# Redesigning a minibinder against the endoribonuclease YbeY

The target is the endoribonuclease YbeY, from an unclassified member of Candidatus Peregrinibacteria.

Target sequence: MLYFNFINETNRKVQKSNLMQLVDKTYVVMKSYVDKKLKGLDGQFDCIIVDDKTIHKINKEHRHKDKPTDVITFAYLEVTDWETVEEGLVVGDIFISIDTAERQAKEKGHSLKREIEILFVHGVLHALGFDHNNDEEEAEMEGWAKKILD

Starting binder sequence: MSKEKREEYKFIVEMNAKRQAELAKNTPAEELIEKVRRKLKEEKNELVIMFLERYLELLEERAKQ

In silico complex, binder last:
Amino acid sequence: MLYFNFINETNRKVQKSNLMQLVDKTYVVMKSYVDKKLKGLDGQFDCIIVDDKTIHKINKEHRHKDKPTDVITFAYLEVTDWETVEEGLVVGDIFISIDTAERQAKEKGHSLKREIEILFVHGVLHALGFDHNNDEEEAEMEGWAKKILD
Amino acid sequence: MSKEKREEYKFIVEMNAKRQAELAKNTPAEELIEKVRRKLKEEKNELVIMFLERYLELLEERAKQ
Repeated sequence: MLYFNFINETNRKVQKSNLMQLVDKTYVVMKSYVDKKLKGLDGQFDCIIVDDKTIHKINKEHRHKDKPTDVITFAYLEVTDWETVEEGLVVGDIFISIDTAERQAKEKGHSLKREIEILFVHGVLHALGFDHNNDEEEAEMEGWAKKILD
Repeated sequence: MSKEKREEYKFIVEMNAKRQAELAKNTPAEELIEKVRRKLKEEKNELVIMFLERYLELLEERAKQ
């Protein structure tokens, strides 16, 4: 199974309940992939809502990019030992800038809530091992994201 | 692997080890330490070794408390 912890480090209200449903749907839609990828262990994510200042600092200090961004995912699966973890698996941390999400939502013509959902699902897929290495992998990731967000 | 990428992995390893130690807080540290030490003797992947070494440090510190 997949589940997540939700941490809001901003003064802005963000509803957790839709993100919970998206994590559940990710597992249902991608059950075969997830079970294989996690070797049958349960997996969890942290979703941390931050502002532009905070995500800029994370991006600069830990990714060596001196600019804000919409989402940062730290993926732990490639640095995990599967035999020594006992309580389930931490799959990744997903940081979302609410400031950037708000600007992107306005630009795209949908709600802030919807933009956060989109960024979150992409963060989950990145933590599960999808990346932008080539057009085929990106198309596969977008195909899953569409099914989960549908 | 570039210096920037190596530093990024050190951060990821640190965060993962701290999270795993928190998840395992109700398992006796001595049991986990034995398991981690045994795994370290056979592990060949440098990134997994980095994780196991850091996780072991956190467990050993917990055992002293």

The structures and the binding effects reported here are plausible, but all of them are computed and none has been measured.

## 1. Ile12 to Asn, with Leu23 to Met

In the binder, Ile12 to Asn together with Leu23 to Met is predicted to produce tighter binding than the starting design. Both positions sit on helix 1. Ile12 packs on the target's Phe74 and Tyr76; Asn12 instead hydrogen-bonds to the backbone of the target's Ala75. Residue 23 rests on the target's Val90 before and after. So a greasy contact is traded for a polar one, and the pair doesn't tell us which swap helps. Both are carried forward.

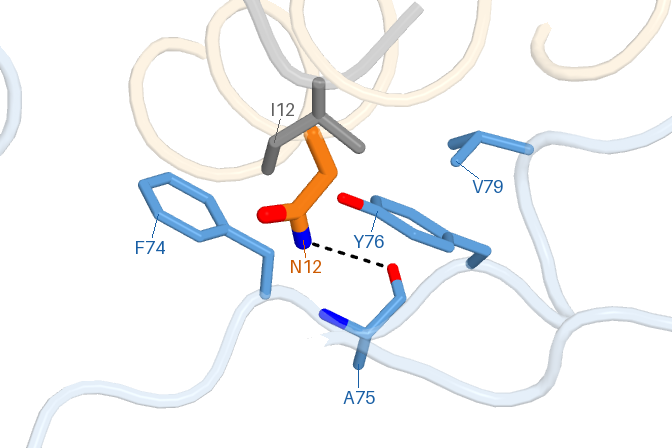
Close-up of Ile12 to Asn, old side chain gray and new one orange, with the target's Phe74, Ala75, Tyr76 and Val79 in blue. Throughout, dashed lines are the polar contacts of just the one model drawn; the discussion ignores those that don't recur across predictions.

## 2. Phe11 to Gln

On this prediction, Phe11 to Gln would make binding much weaker than in the best design so far. Phe11, on helix 1, packs on the target's His62 and His64. With Gln there, the model no longer places the binder with confidence, so there are no new contacts to read. A likely reason is that Gln, polar and not aromatic, is a poor substitute for a ring packed against histidines. Phe11 stays.

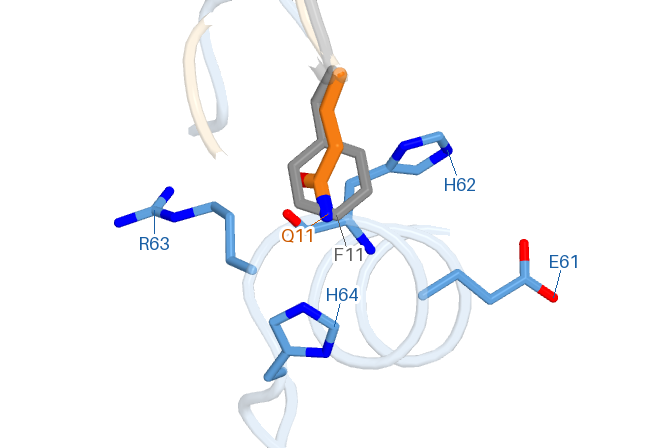
Close-up of Phe11 to Gln, with the variant laid onto the earlier design's pose and the target's Glu61, His62, Arg63 and His64 drawn.

## 3. Tyr9 to Ser, with Phe11 to Arg

For Tyr9 to Ser plus Phe11 to Arg, the predicted interface is likely much worse than that of the best design so far. Tyr9 both hydrogen-bonds to the target's Glu78 and packs on it, while Phe11 covers His62 and His64. The candidate has no reliable modelled pose. Two aromatic rings go at once, replaced by a small side chain and a charged one, and that probably strips away much of the packing here. How the damage divides between them is unknown. Neither swap is kept.

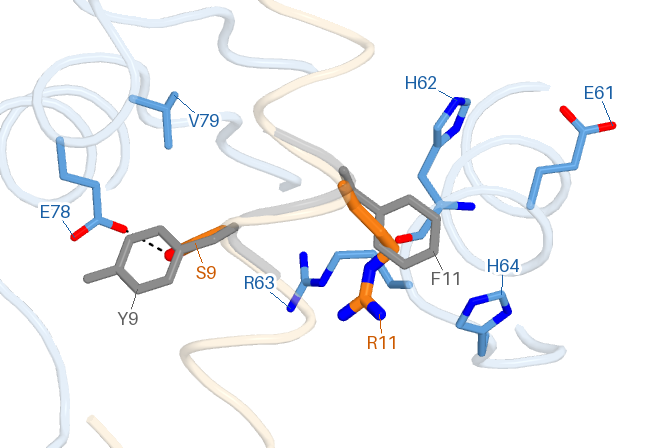
Close-up of Tyr9 to Ser and Phe11 to Arg, with the target's Glu61, His62, Arg63, His64, Glu78 and Val79 drawn.

## 4. Leu32 to Val

Once Leu32 to Val is in the sequence, affinity is predicted to be essentially unchanged. Leu32 is on helix 2 and only grazes the target's Glu86. Val, one carbon shorter, makes no lasting contact with the target at all. The simplest inference is that there was little here to lose. The best design so far keeps Leu32.

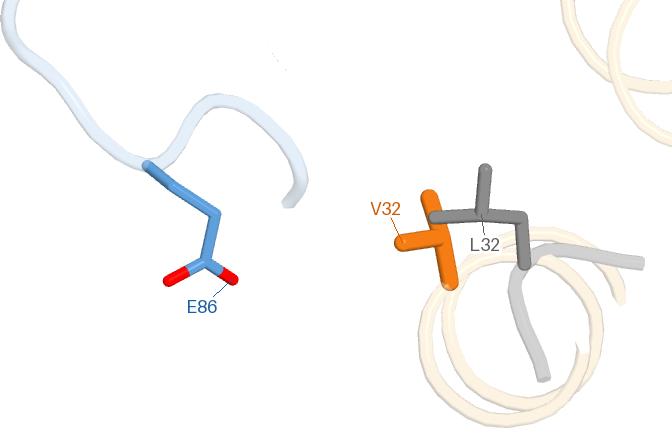
Close-up of Leu32 to Val, with the target's Glu86 drawn.

## 5. Lys39 to Arg

Lys39 to Arg may, by prediction, render the binder more potent at binding the target than the best design so far. On helix 2, Lys39 forms salt bridges with the target's Asp81 and Glu83 and packs on Asp81 and Thr84. Arg39 keeps both salt bridges, and its packing moves to Glu83. The positive charge is preserved, so the gain may come from Arg's larger, flatter charged group suiting this acidic patch. Arg39 is carried forward.

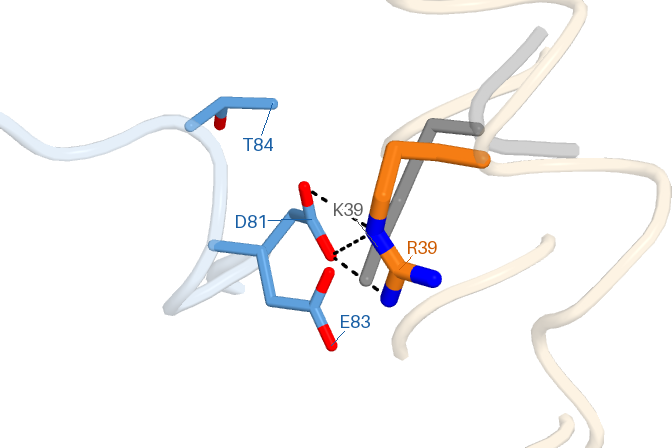
Close-up of Lys39 to Arg, with the target's Asp81, Glu83 and Thr84 drawn.

## 6. Arg39 to Tyr, with Leu47 to Ile

Helix 2 and helix 3: Arg39 to Tyr and Leu47 to Ile in the binder — together predicted to weaken binding to the target severely. Arg39 holds its salt bridges to Asp81 and Glu83, and Leu47 packs on the target's Glu78. The model offers no trustworthy pose for the new pair. Tyr carries no positive charge to answer those acids, which is a plausible cause, but Ile47 came along too, so the blame can't be assigned. Arg39 and Leu47 remain.

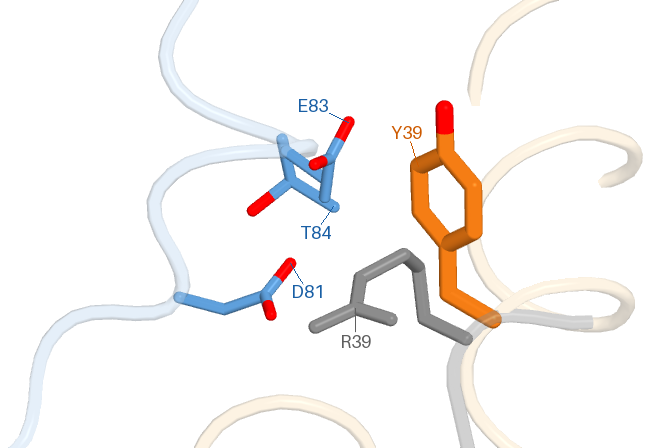
Close-up of Arg39 to Tyr, with the target's Asp81, Glu83 and Thr84 drawn.

## 7. Asn16 to Leu, with Glu43 to Gln

In the binder, Asn16 to Leu with Glu43 to Gln is predicted to produce tighter binding than the best design so far. Asn16, on helix 1, hydrogen-bonds to Thr80 and to the backbone of Val79, and packs on Tyr76. Leu16 gives up the hydrogen bonds and packs across Tyr76, Val79, Thr80 and Val90. In the loop after helix 2, Glu43 sits near Asp81, like charge beside like; Gln43 hydrogen-bonds to that Asp instead. The binder's Gln20 also gains hydrogen bonds to Thr84. Wider greasy packing and a relieved repulsion could each contribute, and the pair doesn't separate them. Both swaps are carried forward.

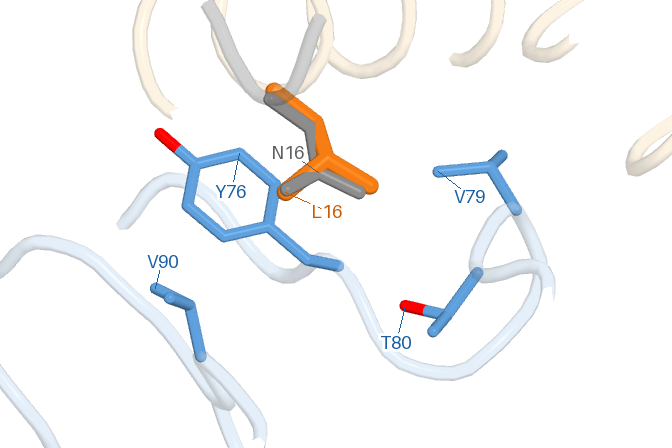
Close-up of Asn16 to Leu, with the target's Tyr76, Val79, Thr80 and Val90 drawn.

## 8. Leu47 to Gly

On this prediction, Leu47 to Gly would make binding no different. In this version of the design, Leu47, on helix 3, only brushes the target's Glu78 and Val79, and Gly47 does much the same. Some contacts shift elsewhere: the binder's Lys5 picks up a salt bridge with Glu78, while Leu16 loses its touch on Thr80. Since the side chain was doing little against the target, removing it probably costs little. Leu47 stays in the best design so far.

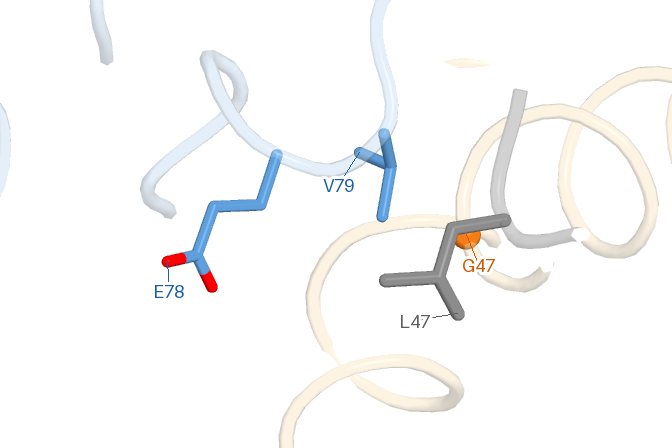
Close-up of Leu47 to Gly, with the target's Glu78 and Val79 drawn.

## 9. Arg19 to Glu, with Leu52 to Met

For Arg19 to Glu plus Leu52 to Met, the predicted interface is likely much worse than that of the best design so far. Arg19, on helix 1, makes salt bridges with the target's Asp46 and Asp93 and packs on Asp46 and Val90. Leu52, on helix 3, packs on Asp81. No confident placement survives the change. Glu19 would put a negative charge where the target already has two, so repulsion is the natural suspect, though Met52's share isn't isolated. Both swaps are dropped.

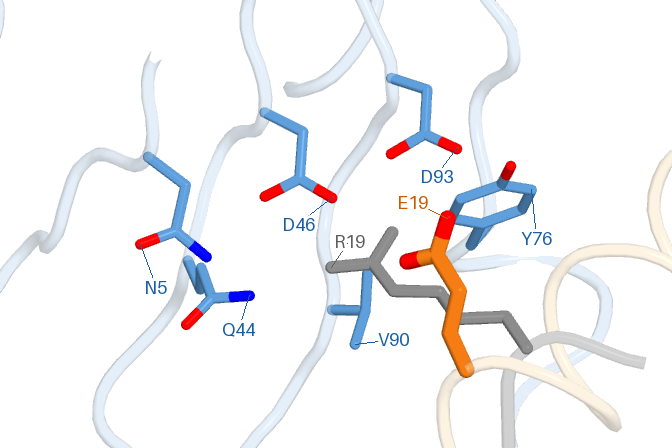
Close-up of Arg19 to Glu, with the target's Asn5, Gln44, Asp46, Tyr76, Val90 and Asp93 drawn.

## 10. Leu16 to Met

Once Leu16 to Met is in the sequence, affinity is predicted to be much lower. Yet Met16 still packs on the target's Tyr76, Val79 and Val90. What goes missing is the contact with Thr80, along with the binder's Gln20 hydrogen bond to the side chain of Thr84. Met is longer and more flexible than Leu, and may fill this spot less well, but the contacts alone don't account for so large a drop. Leu16 is retained.

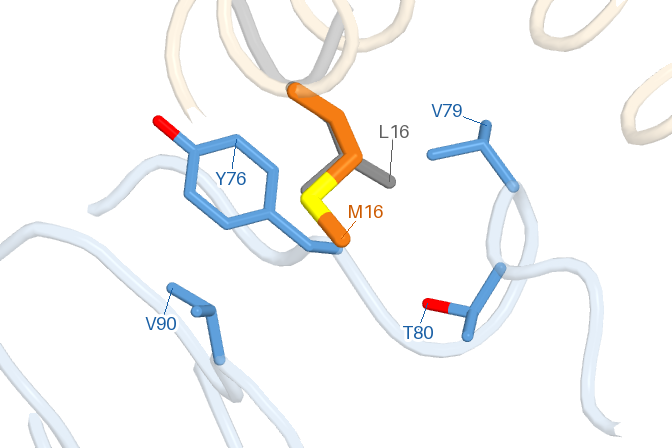
Close-up of Leu16 to Met, with the target's Tyr76, Val79, Thr80 and Val90 drawn.

## 11. Leu16 to Asn, with Gln43 to His

Leu16 to Asn with Gln43 to His may, by prediction, render the binder far less potent at binding the target than the best design so far. Asn16 regains a hydrogen bond to the backbone of Val79 but packs only on Tyr76. His43 keeps the hydrogen bond to Asp81. Gln20 loses its hydrogen bonds to Thr84, even as the binder's Lys35 gains a salt bridge with Glu86. The shrunken greasy contact at 16 is a reasonable explanation, though not a proven one with two swaps in play. The best design so far is unaltered.

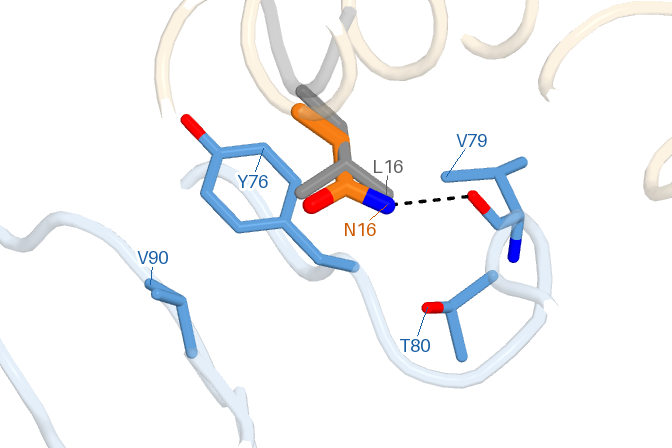
Close-up of Leu16 to Asn, with the target's Tyr76, Val79, Thr80 and Val90 drawn.

## 12. Leu16 to Ile, with Arg39 to Asn

Helix 1 and helix 2: Leu16 to Ile and Arg39 to Asn in the binder — together predicted to weaken binding to the target severely. Leu16 packs across Tyr76, Val79, Thr80 and Val90; Arg39 bridges to Asp81 and Glu83. The new pair yields no dependable pose. Asn is shorter than Arg and uncharged, so those salt bridges cannot form, and that may matter. Ile is as greasy as Leu but differently branched, and its own effect can't be told from this candidate. Leu16 and Arg39 stay.

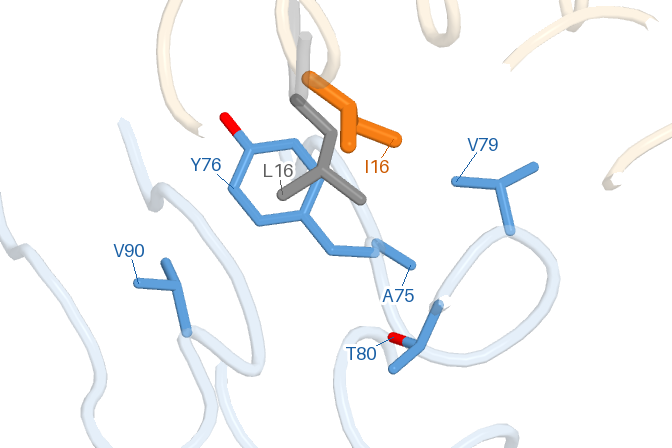
Close-up of Leu16 to Ile, with the target's Ala75, Tyr76, Val79, Thr80 and Val90 drawn.

## 13. Arg39 to Tyr, with Gln43 to Lys

In the binder, Arg39 to Tyr with Gln43 to Lys is predicted to produce much looser binding than the best design so far. Here the pose can be read. Tyr39 packs on Glu83 and Thr84 and hydrogen-bonds to the backbone of Glu83, but the salt bridges from position 39 are gone. Lys43 makes its own to Asp81 and Glu83. So positive charge has moved rather than vanished, and perhaps the loop is a poorer place for it than helix 2. Neither swap is kept.

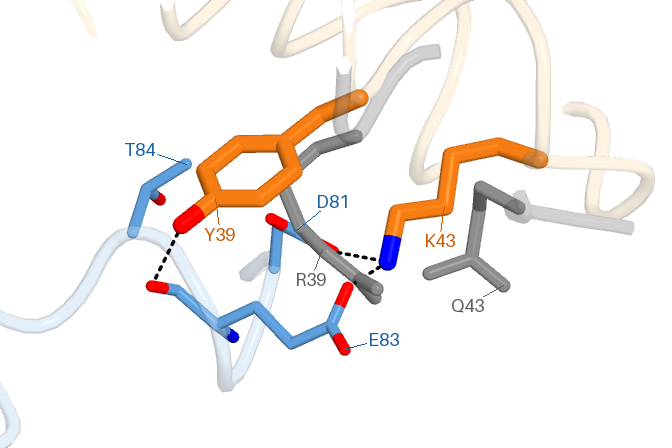
Close-up of Arg39 to Tyr and Gln43 to Lys, with the target's Asp81, Glu83 and Thr84 drawn.

## 14. Lys35 to Glu, with Arg39 to His

On this prediction, Lys35 to Glu with Arg39 to His would make binding no different. Lys35, on helix 2, hydrogen-bonds to the backbone of Glu83; Glu35 makes no steady contact. His39 gives up the salt bridges but keeps a hydrogen bond to Asp81 and packing on Glu83. Going by charge, we'd expect a penalty beside these acids, and the contacts don't explain why none appears. The best design so far keeps Lys35 and Arg39.

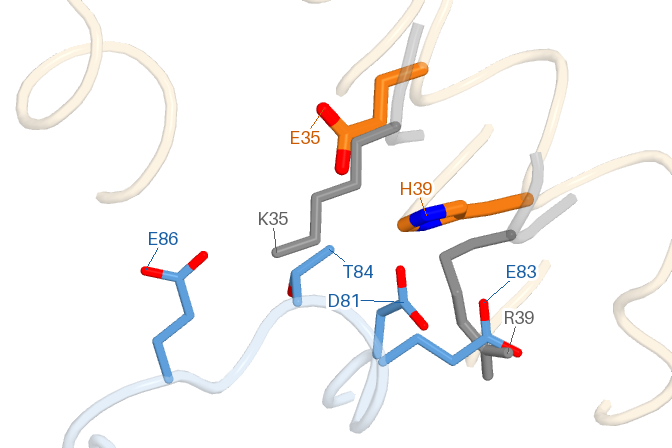
Close-up of Lys35 to Glu and Arg39 to His, with the target's Asp81, Glu83, Thr84 and Glu86 drawn.

## 15. Asn12 to Leu

For Asn12 to Leu, the predicted interface is likely better than that of the best design so far. Asn12 hydrogen-bonds to the backbone of Ala75 and packs on Tyr76. Leu12 drops the hydrogen bond and packs on both Phe74 and Tyr76. Nearby, the binder's Glu4 now packs on His64 and Tyr9 on Val79. A greasy side chain seems the better match for two aromatic neighbors. Leu12 is carried forward.

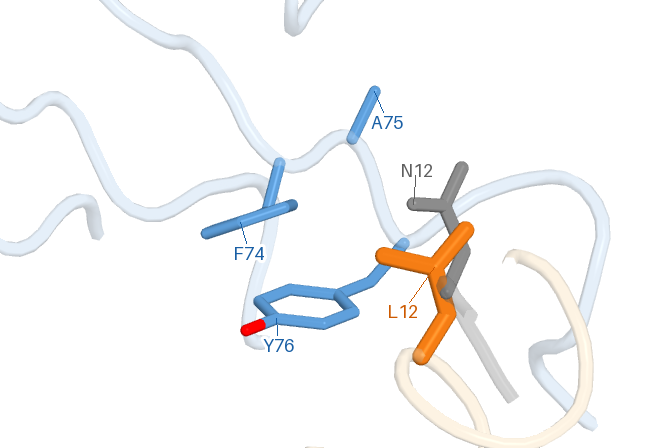
Close-up of Asn12 to Leu, with the target's Phe74, Ala75 and Tyr76 drawn.

## 16. Arg37 to Lys, with Val48 to Pro

Once Arg37 to Lys and Val48 to Pro are in the sequence, affinity is predicted to be about the same. Residue 37, on helix 2, has no steady contact with the target in either form. Val48, early in helix 3, packs on Val79, Thr80 and Asp81, whereas Pro48 keeps only Thr80. The binder's Leu47 picks up packing on Val79, which may offset part of that loss. The best design so far stands.

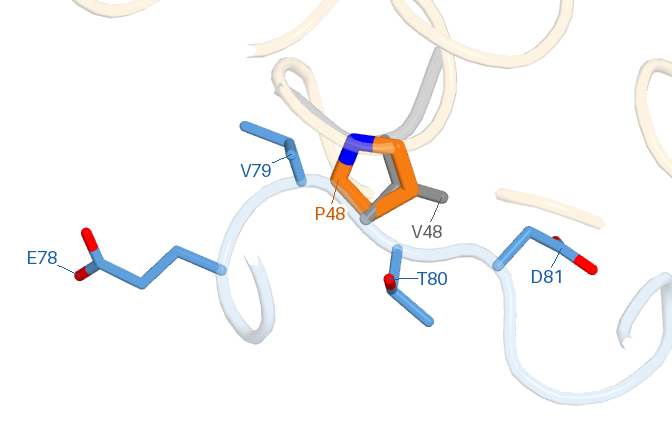
Close-up of Val48 to Pro, with the target's Glu78, Val79, Thr80 and Asp81 drawn.

## 17. Val48 to Pro

Val48 to Pro on its own may, by prediction, render the binder just as potent at binding the target as the best design so far. The contacts match those of the previous candidate: Pro48 holds Thr80, and Leu47 leans on Val79. Proline often disrupts a helix, but it is better tolerated near a helix's start, which may be why it does no visible harm here. Val48 is kept.

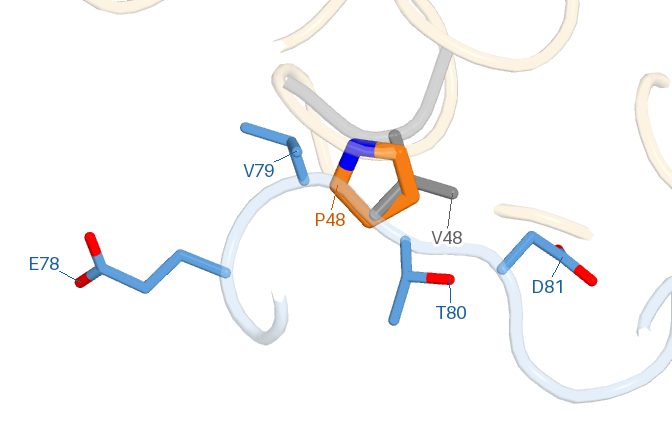
Close-up of Val48 to Pro as a single swap, with the target's Glu78, Val79, Thr80 and Asp81 drawn.

## What this target wants from a binder

The overall best is the design that took on Leu12. It differs from the start by Leu12, Leu16, Met23, Arg39 and Gln43, and is predicted to bind far better.

Final binder sequence: MSKEKREEYKFLVEMLAKRQAEMAKNTPAEELIEKVRRRLKEQKNELVIMFLERYLELLEERAKQ

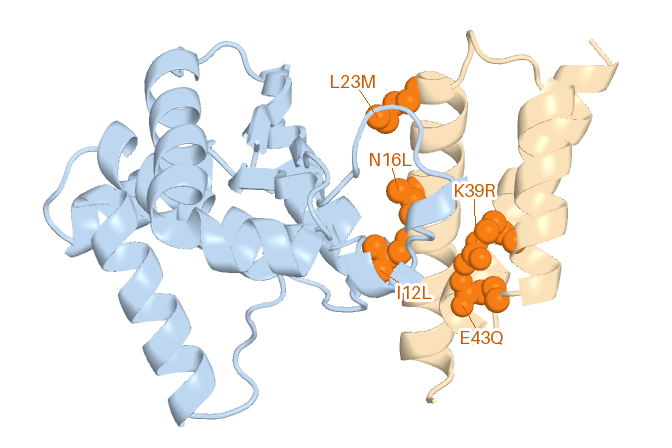
The whole final complex, target pale blue and binder pale orange, with the side chains that differ from the start as orange spheres.

Helix 1 carries most of the modelled interface. The predictions favor an aromatic at 11, against the target's His62 and Phe74; swapping Phe11 for Gln alone is costly. Tyr9 looks worth keeping, though it was only tested alongside a change at 11. At 12, Leu is favored over Asn, facing Phe74 and Tyr76. At 16, the predictions favor Leu specifically: Met alone falls far behind, and Asn and Ile do so in pairs.

Charge matters too. The predictions favor a positive side chain at 19, facing Asp46 and Asp93, though its reversal was tested only in a pair. At 39, Arg beats Lys beside Asp81 and Glu83. Tyr and Asn there appear only in losing pairs, yet His holds level when paired with Glu35, so charge isn't the whole story. At 43, a neutral hydrogen-bonding Gln looks sensible next to Asp81, again on paired evidence.

Positions 32, 47 and 48 tolerate the single swaps tried, so they are lower priorities for tighter predicted binding. What the predictions advise against is losing the ring at 11, or disturbing Leu16 even for a side chain that looks similar. Adding negative charge near the target's acids is a sensible thing to avoid, with the level result for Glu35 as a reminder that the rule isn't absolute.